User: The target is an adenylyltransferase/cytidyltransferase family protein from Hyphomicrobiales.

Target sequence: MITGCIHGRFQPFHNGHFEYMKEAFRRSDNLIIGLTQYEPEIFDPESPEHRMRAQDNPFSYWERSQIIMAAVADADIPLAKISIVPFPIHAPEKIKYFVGADCIMFTTIYERWNIDKIRRLKRCGFEVSVLWRRRRKQYEGKLVRNAIREHDASIRGLVPRGVYSKIAEVRPDLF

Starting minibinder: MTDEEIDAEDARISAENRQLRRRIRALEAAGDSPANRAEIARLQAQIERNNERLDVYMEILDDRLFAGQ

Computed backbone of the complex, before any changes:
Amino acid sequence: MITGCIHGRFQPFHNGHFEYMKEAFRRSDNLIIGLTQYEPEIFDPESPEHRMRAQDNPFSYWERSQIIMAAVADADIPLAKISIVPFPIHAPEKIKYFVGADCIMFTTIYERWNIDKIRRLKRCGFEVSVLWRRRRKQYEGKLVRNAIREHDASIRGLVPRGVYSKIAEVRPDLF
Amino acid sequence: MTDEEIDAEDARISAENRQLRRRIRALEAAGDSPANRAEIARLQAQIERNNERLDVYMEILDDRLFAGQ
């Protein structure tokens, strides 16, 4: 039995995260989805500064959990195979309290700080598997957030259909 | 070595470390003894050697991905 783990901010979950989740699940029997920055004052010193601002983190842990569960449904993944947990990447020694020691951490590399994160995880005793290395992201959370703010129909091409509906449900104030 | 060959070697070493850590946890669950502490120390040293090898591969891939940027 292979338990995989992915992690991220998911602010909000978008098509890039969908690709990441689906590939990680393809390699797993069960998948843990770890949410970083799950409290407003959490700081990851190895993350780019723009990821730490309140305007870049508009969705609470609960809201992101609901949106991710909609993404799981969009992928036709059985809910019984998914766990959503806090992921204290800012204090990697604490990660073991939320995930099993034998899980495989699936990651992606787009920027140099991703490599530093992998080193931190490996030093804490986690096996890390890199799904891909790419120089450019096709999807980013800020593009989704901008599309929501501008009421731009293009958001329908940035997130899965069930995710779009769930965002509107949990945050109708943004629409 | 190609990036694909490096990835395969990284995966092999990482899988070895996973098995070494499982053995450490089994020894920890079996109880504290001088023999168990000695075996745990040997396994931890092997993991550290493996981590040094993994760090080299990460540096190679880092250089290849971000060189000239």

All structures and binding outcomes here are computed predictions, not measurements.

Briefly, what does the binder swap A15R do to binding?

Advisor: It has no appreciable predicted effect. A15, on the binder's first helix, only grazes target E127. Arginine could in principle pair with that acid, but it stays just as peripheral. The starting design remains the incumbent.

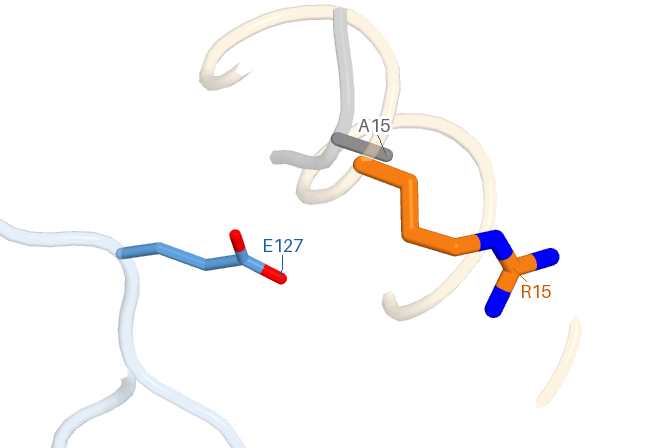
A15R beside target E127, with the old side chain gray, the new one orange and the target blue. In every panel, a dashed line is a polar contact in that particular model; a bond that most other predictions lack is treated as absent in the text.

User: Does S14G reduce the binder's affinity?

Advisor: No, predicted affinity stays about the same. S14, on the first helix, rests against target E127, while glycine makes no lasting contact. The serine seems dispensable here, and the incumbent is unchanged.

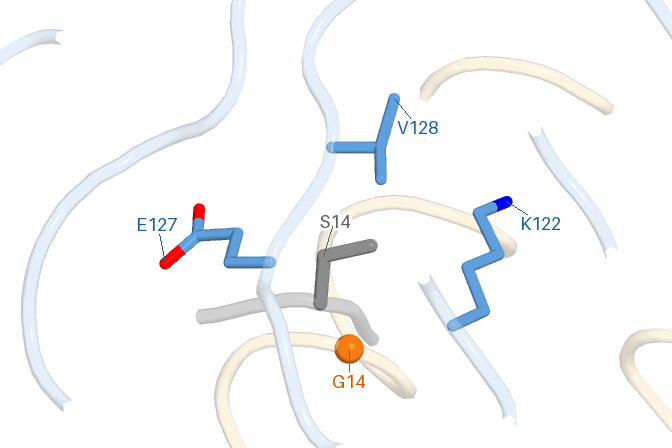
S14G with target K122, E127 and V128.

User: Tell me whether D7E/M58K/R64D improves affinity.

Advisor: No, predicted affinity drops, so the incumbent stays. Binder D7 forms a salt bridge with target R133, while on the second helix M58 lies against target I115 and I118, and R64 skims target R135. The variant cannot be placed reliably. Putting a charged lysine against two isoleucines is a plausible cost, but that swap is not tested alone.

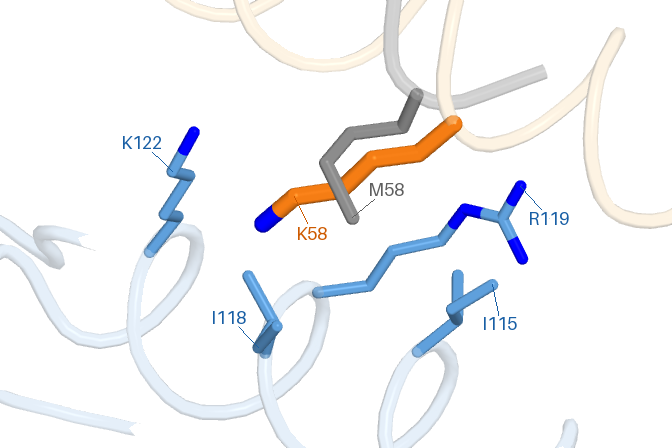
M58K overlaid on the earlier pose, with target I115, I118, R119 and K122.

User: Is L61A/L65H/F66Y a stronger binder than the incumbent, or a weaker one?

Advisor: A weaker one, by prediction, and it is dropped. Near the end of the second helix, L61 leans on target R133, L65 makes a backbone hydrogen bond to target R135, and F66 nestles among target Y110, E111, R112 and I115. The variant's binding position is uncertain. Smaller or more polar side chains may weaken this greasy cluster.

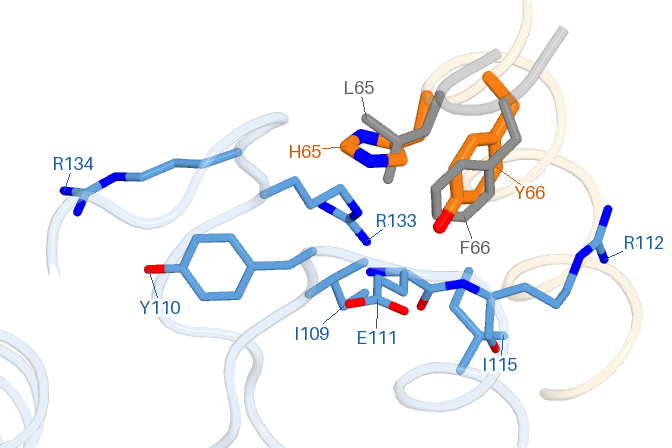
F66Y and L65H with target I109 through R112, I115, R133 and R134.

User: How would binding shift with S14F/F66D?

Advisor: It is predicted to weaken, so neither swap is kept. No dependable arrangement emerges to replace the contacts of S14 with target E127 and F66 with the target patch around Y110. Aspartate removes a packing ring and brings negative charge near target E111, while phenylalanine may crowd position 14. Either could be responsible.

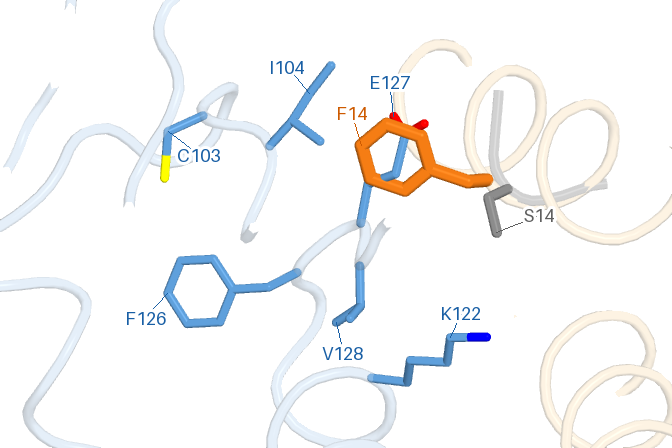
S14F overlaid on the earlier pose, near target I104, K122, F126 and E127.

User: Briefly, R21Q/I60E/G68P and binding?

Advisor: The swaps impair predicted binding, and the incumbent holds. Binder R21 lies against target G125 and hydrogen bonds to its backbone, whereas binder I60 and G68 have no stable target partners. The new contacts are too uncertain to read. Glutamine may lack arginine's reach, though the other swaps could disturb the binder's own shape.

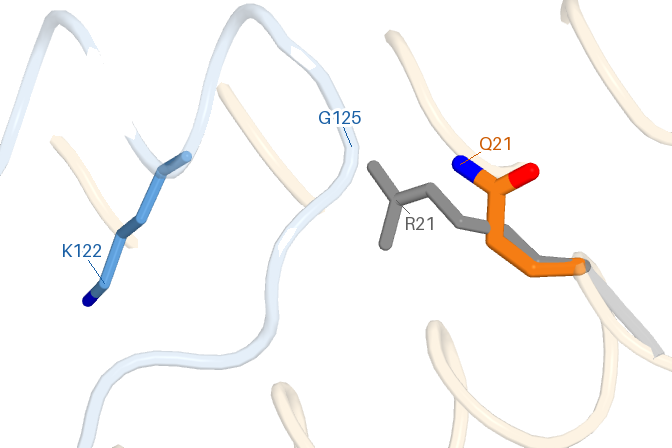
R21Q overlaid on the earlier pose, with target K122 and G125.

User: Does L61E reduce affinity?

Advisor: Yes, it lowers predicted affinity, so leucine stays. Binder L61 sits against target R133. Glutamate might look like a natural partner for arginine, yet the variant finds no convincing placement. This suggests that the position depends on nonpolar packing more than on opposite charge.

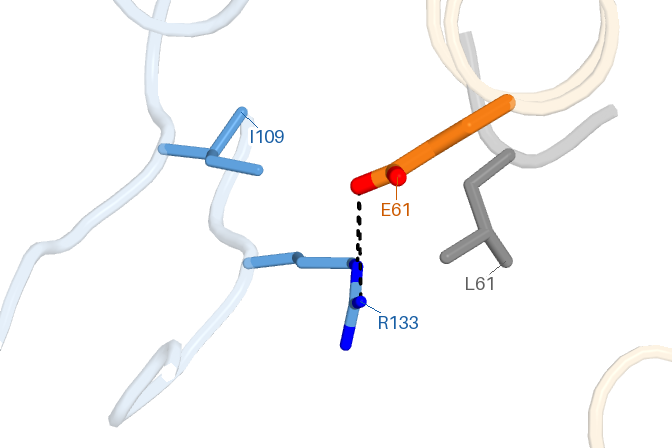
L61E with target I109 and R133.

User: Can you tell me whether D7E/D62G improves affinity?

Advisor: Yes, predicted affinity improves, and this becomes the incumbent. The longer E7 keeps the salt bridge to target R133 and adds packing against it. On the second helix, D62 pairs with target R112 and touches target I115, while glycine hardly reaches either. Binder D63 now bridges to R112 instead, and binder L65 settles against R133. Removing a side chain may let its neighbours fit better, but neither swap can take sole credit.

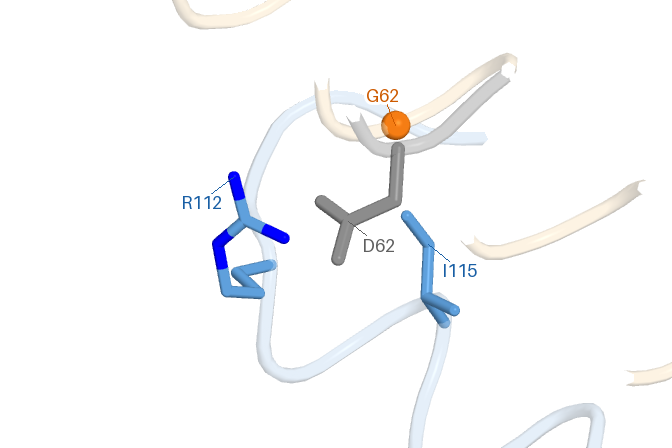
D62G with target R112 and I115.

User: Which describes E59D better, stronger than the incumbent or weaker?

Advisor: Neither; it is predicted to bind about equally and is not adopted. E59, on the second helix, bridges to target R112 and R119, while the shorter aspartate reaches only R119. Binder E48 also loses its pairing with target R123. Those lost bridges apparently add little.

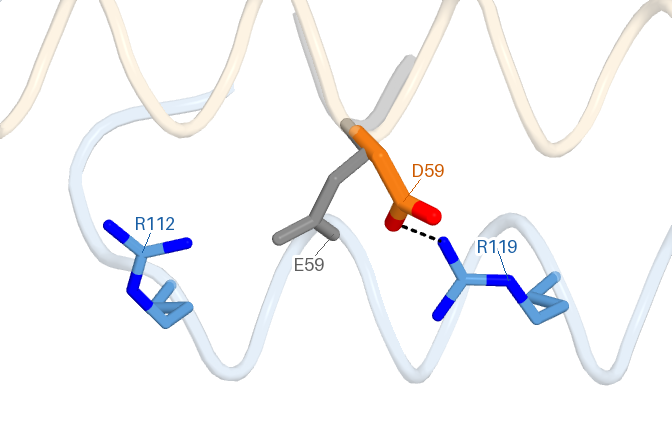
E59D with target R112 and R119.

User: How would binding shift with D32P/M58L/E59D?

Advisor: It is expected to strengthen, and all three swaps carry forward. M58 contacts target I115 and I118, whereas leucine lies against target I118 and R119. D59 again keeps only the R119 bridge, and binder loop position 32 stays off the interface. Leucine may fit better, or proline may stiffen the loop, but their effects are not separated.

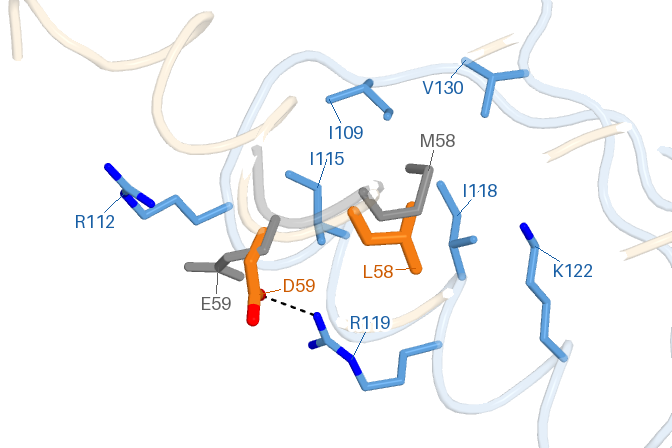
M58L and E59D near target R112, I115, I118 and R119.

User: In short, what does R25Q/D55L/R64E do to binding?

Advisor: It improves predicted binding, giving a new incumbent. On the second helix, D55 forms salt bridges with target R119 and R123; leucine instead packs against both and against target K122. These basic residues have long hydrocarbon stems, which may suit a nonpolar partner. Q25 gives up the arginine's bridge to target D102, and E64 loses a faint touch on target R135.

Elsewhere, binder F66 gains packing with target I109 and I115 and a backbone hydrogen bond to target R112. Binder R21 lets go of target K122 and G125, and binder R22 loses its bridge to D102.

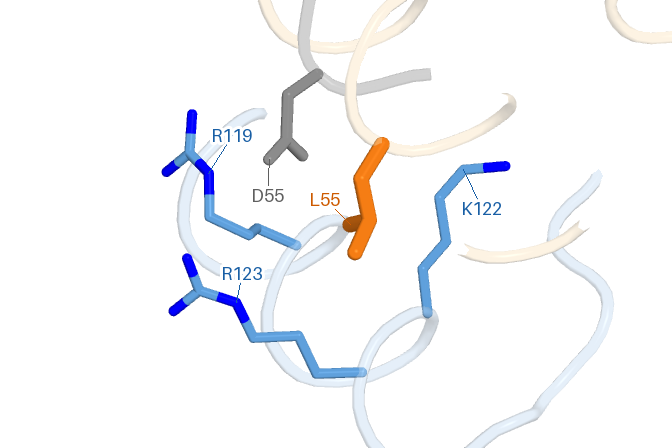
D55L with target R119, K122 and R123.

User: Does S14G reduce affinity in this incumbent?

Advisor: No, it raises predicted affinity and is kept. The serine's packing against target E127 fades to a graze, but binder N17 now meets target G125, and binder R18 gains packing and a salt bridge with target D102. Binder D3 loses its bridge to target R133, and binder L55 its contact with target K122. Glycine may let the first helix settle differently. Since the same swap is neutral in the starting design, its benefit seems to depend on the intervening changes.

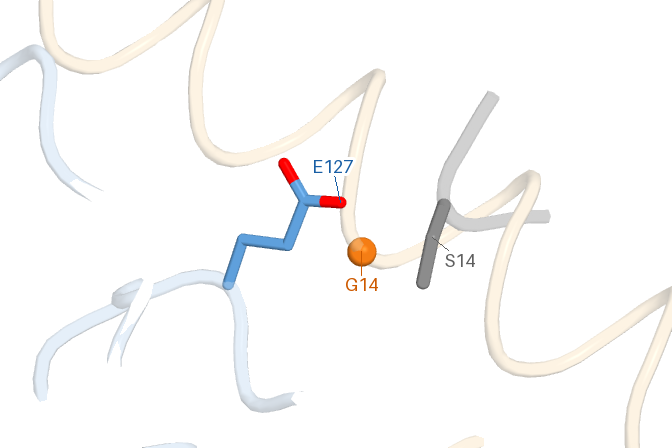
S14G beside target E127.

User: Tell me whether L55D improves affinity.

Advisor: No, predicted affinity falls sharply, and the incumbent stands. Leucine rests on target R119 and R123, while aspartate holds only R119, through packing and a salt bridge. The binder shifts: its G62 and D63 engage target R112, but its N17 and R18 lose target G125 and D102, respectively. This isolated swap suggests that leucine's packing seats the binder better than a matching charge does.

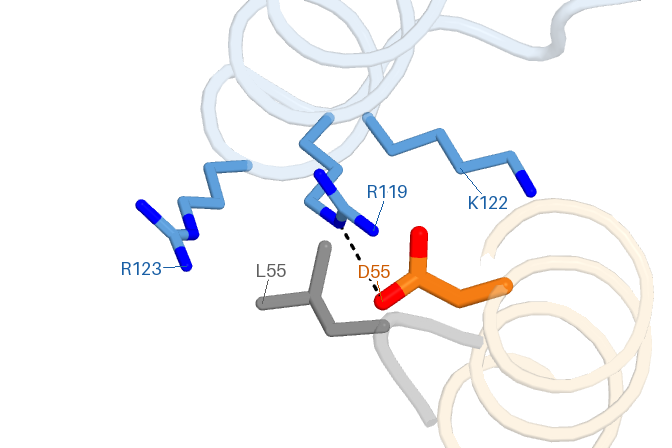
L55D with target R119, K122 and R123.

User: Is Q25R/N51L/L55D stronger or weaker than the incumbent?

Advisor: Much weaker in the prediction, so it is set aside. Q25 touches target A101 and hydrogen bonds to its backbone, while arginine finds no steady partner. N51, on the second helix, bonds to the backbone of target K122 and R123; leucine's side chain cannot, and simply rests on R123. D55 trades packing for bridges to target R119 and R123.

Binder E48, L54 and L61 gain contacts, but N17 and R18 again lose target G125 and D102. L55D alone causes a large predicted loss, so the other swaps cannot be judged individually.

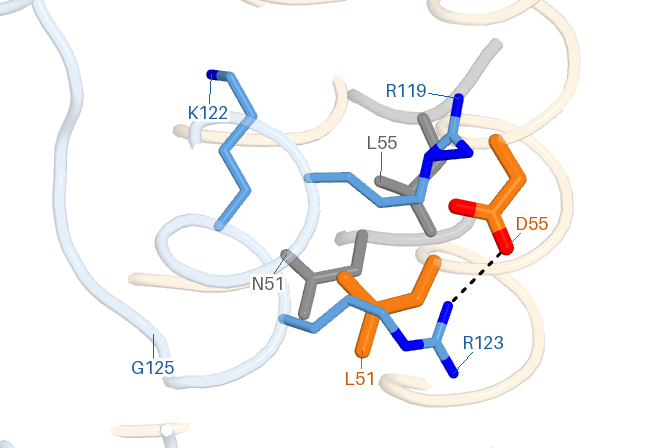
L55D and N51L with target R119, K122, R123 and G125.

User: How would binding shift with G14A/R18K/L61E?

Advisor: It is predicted to weaken greatly, leaving the incumbent in place. Binder R18 spans target D102, C103, I104 and E127, bridging both acids. The variant docks differently, with K18 near the like charge of target R26. Position 14 brushes target R27 instead of E127, and E61 loses leucine's contact with target R133. Lysine may be unable to replace arginine's broad charged group, although L61E is also unfavorable alone in the starting design.

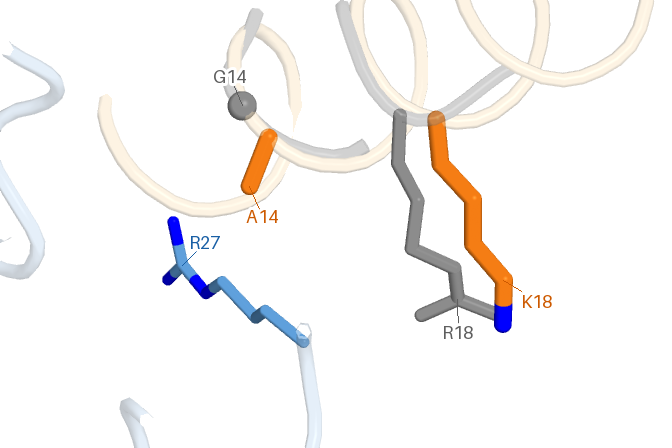
R18K and G14A with target R27, the old binder overlaid on the new pose.

User: Briefly, R22I and binding?

Advisor: It improves predicted binding and is adopted. In the incumbent, R22 on the first helix touches target D102 and forms a salt bridge with it. Isoleucine gives up the bridge but packs against both target A101 and D102. A compact nonpolar side chain probably fits this loop more snugly.

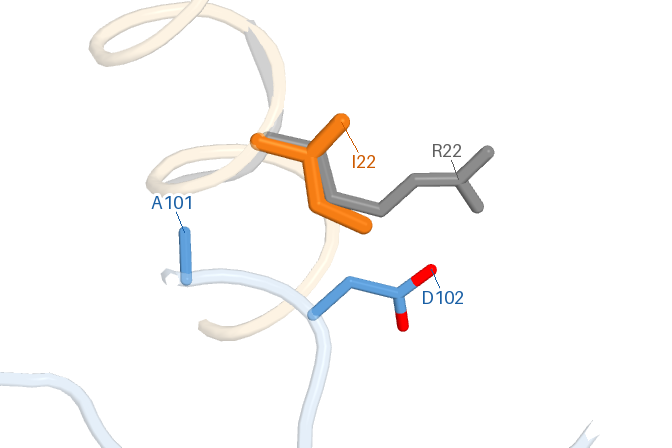
R22I with target A101 and D102.

User: Which design is best overall?

Advisor: The one carrying D7E/S14G/R22I/R25Q/D32P/D55L/M58L/E59D/D62G/R64E. It is predicted to bind far better than the starting design, with a confidently modelled interface.

Final sequence: MTDEEIEAEDARIGAENRQLRIRIQALEAAGPSPANRAEIARLQAQIERNNERLLVYLDILGDELFAGQ

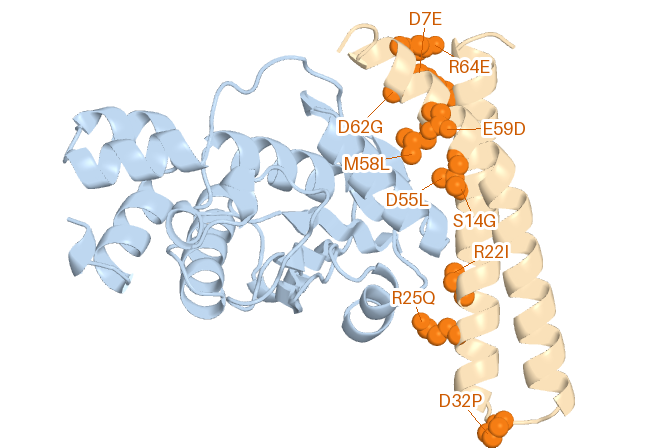
The final complex, with the target pale blue, the binder pale orange and side chains that differ from the start as orange spheres.

User: What does this target want from a binder?

Advisor: The predictions favor a nonpolar face on the second helix, even opposite basic residues. Binder L55 covers target R119 and R123, L58 meets target I115, I118 and R119, L61 and L65 lean on target R133, and F66 fits against target I109 through R112 and I115. Alongside, binder N51 bonds to the target backbone, and D59 pairs with target R119.

On the first helix, they favor arginine at 18 between target D102 and E127, isoleucine at 22 against target A101 and D102, and, in the later design, glycine at 14. Binder R21 and Q25 supply hydrogen bonds to the target backbone, N17 rests on target G125, and D10 pairs with target K122.

They disfavor acids at binder positions 55 and 61, despite the nearby target arginines. Lysine at 18 or 58 and aspartate at 66 also look risky, though that evidence comes only from combined swaps.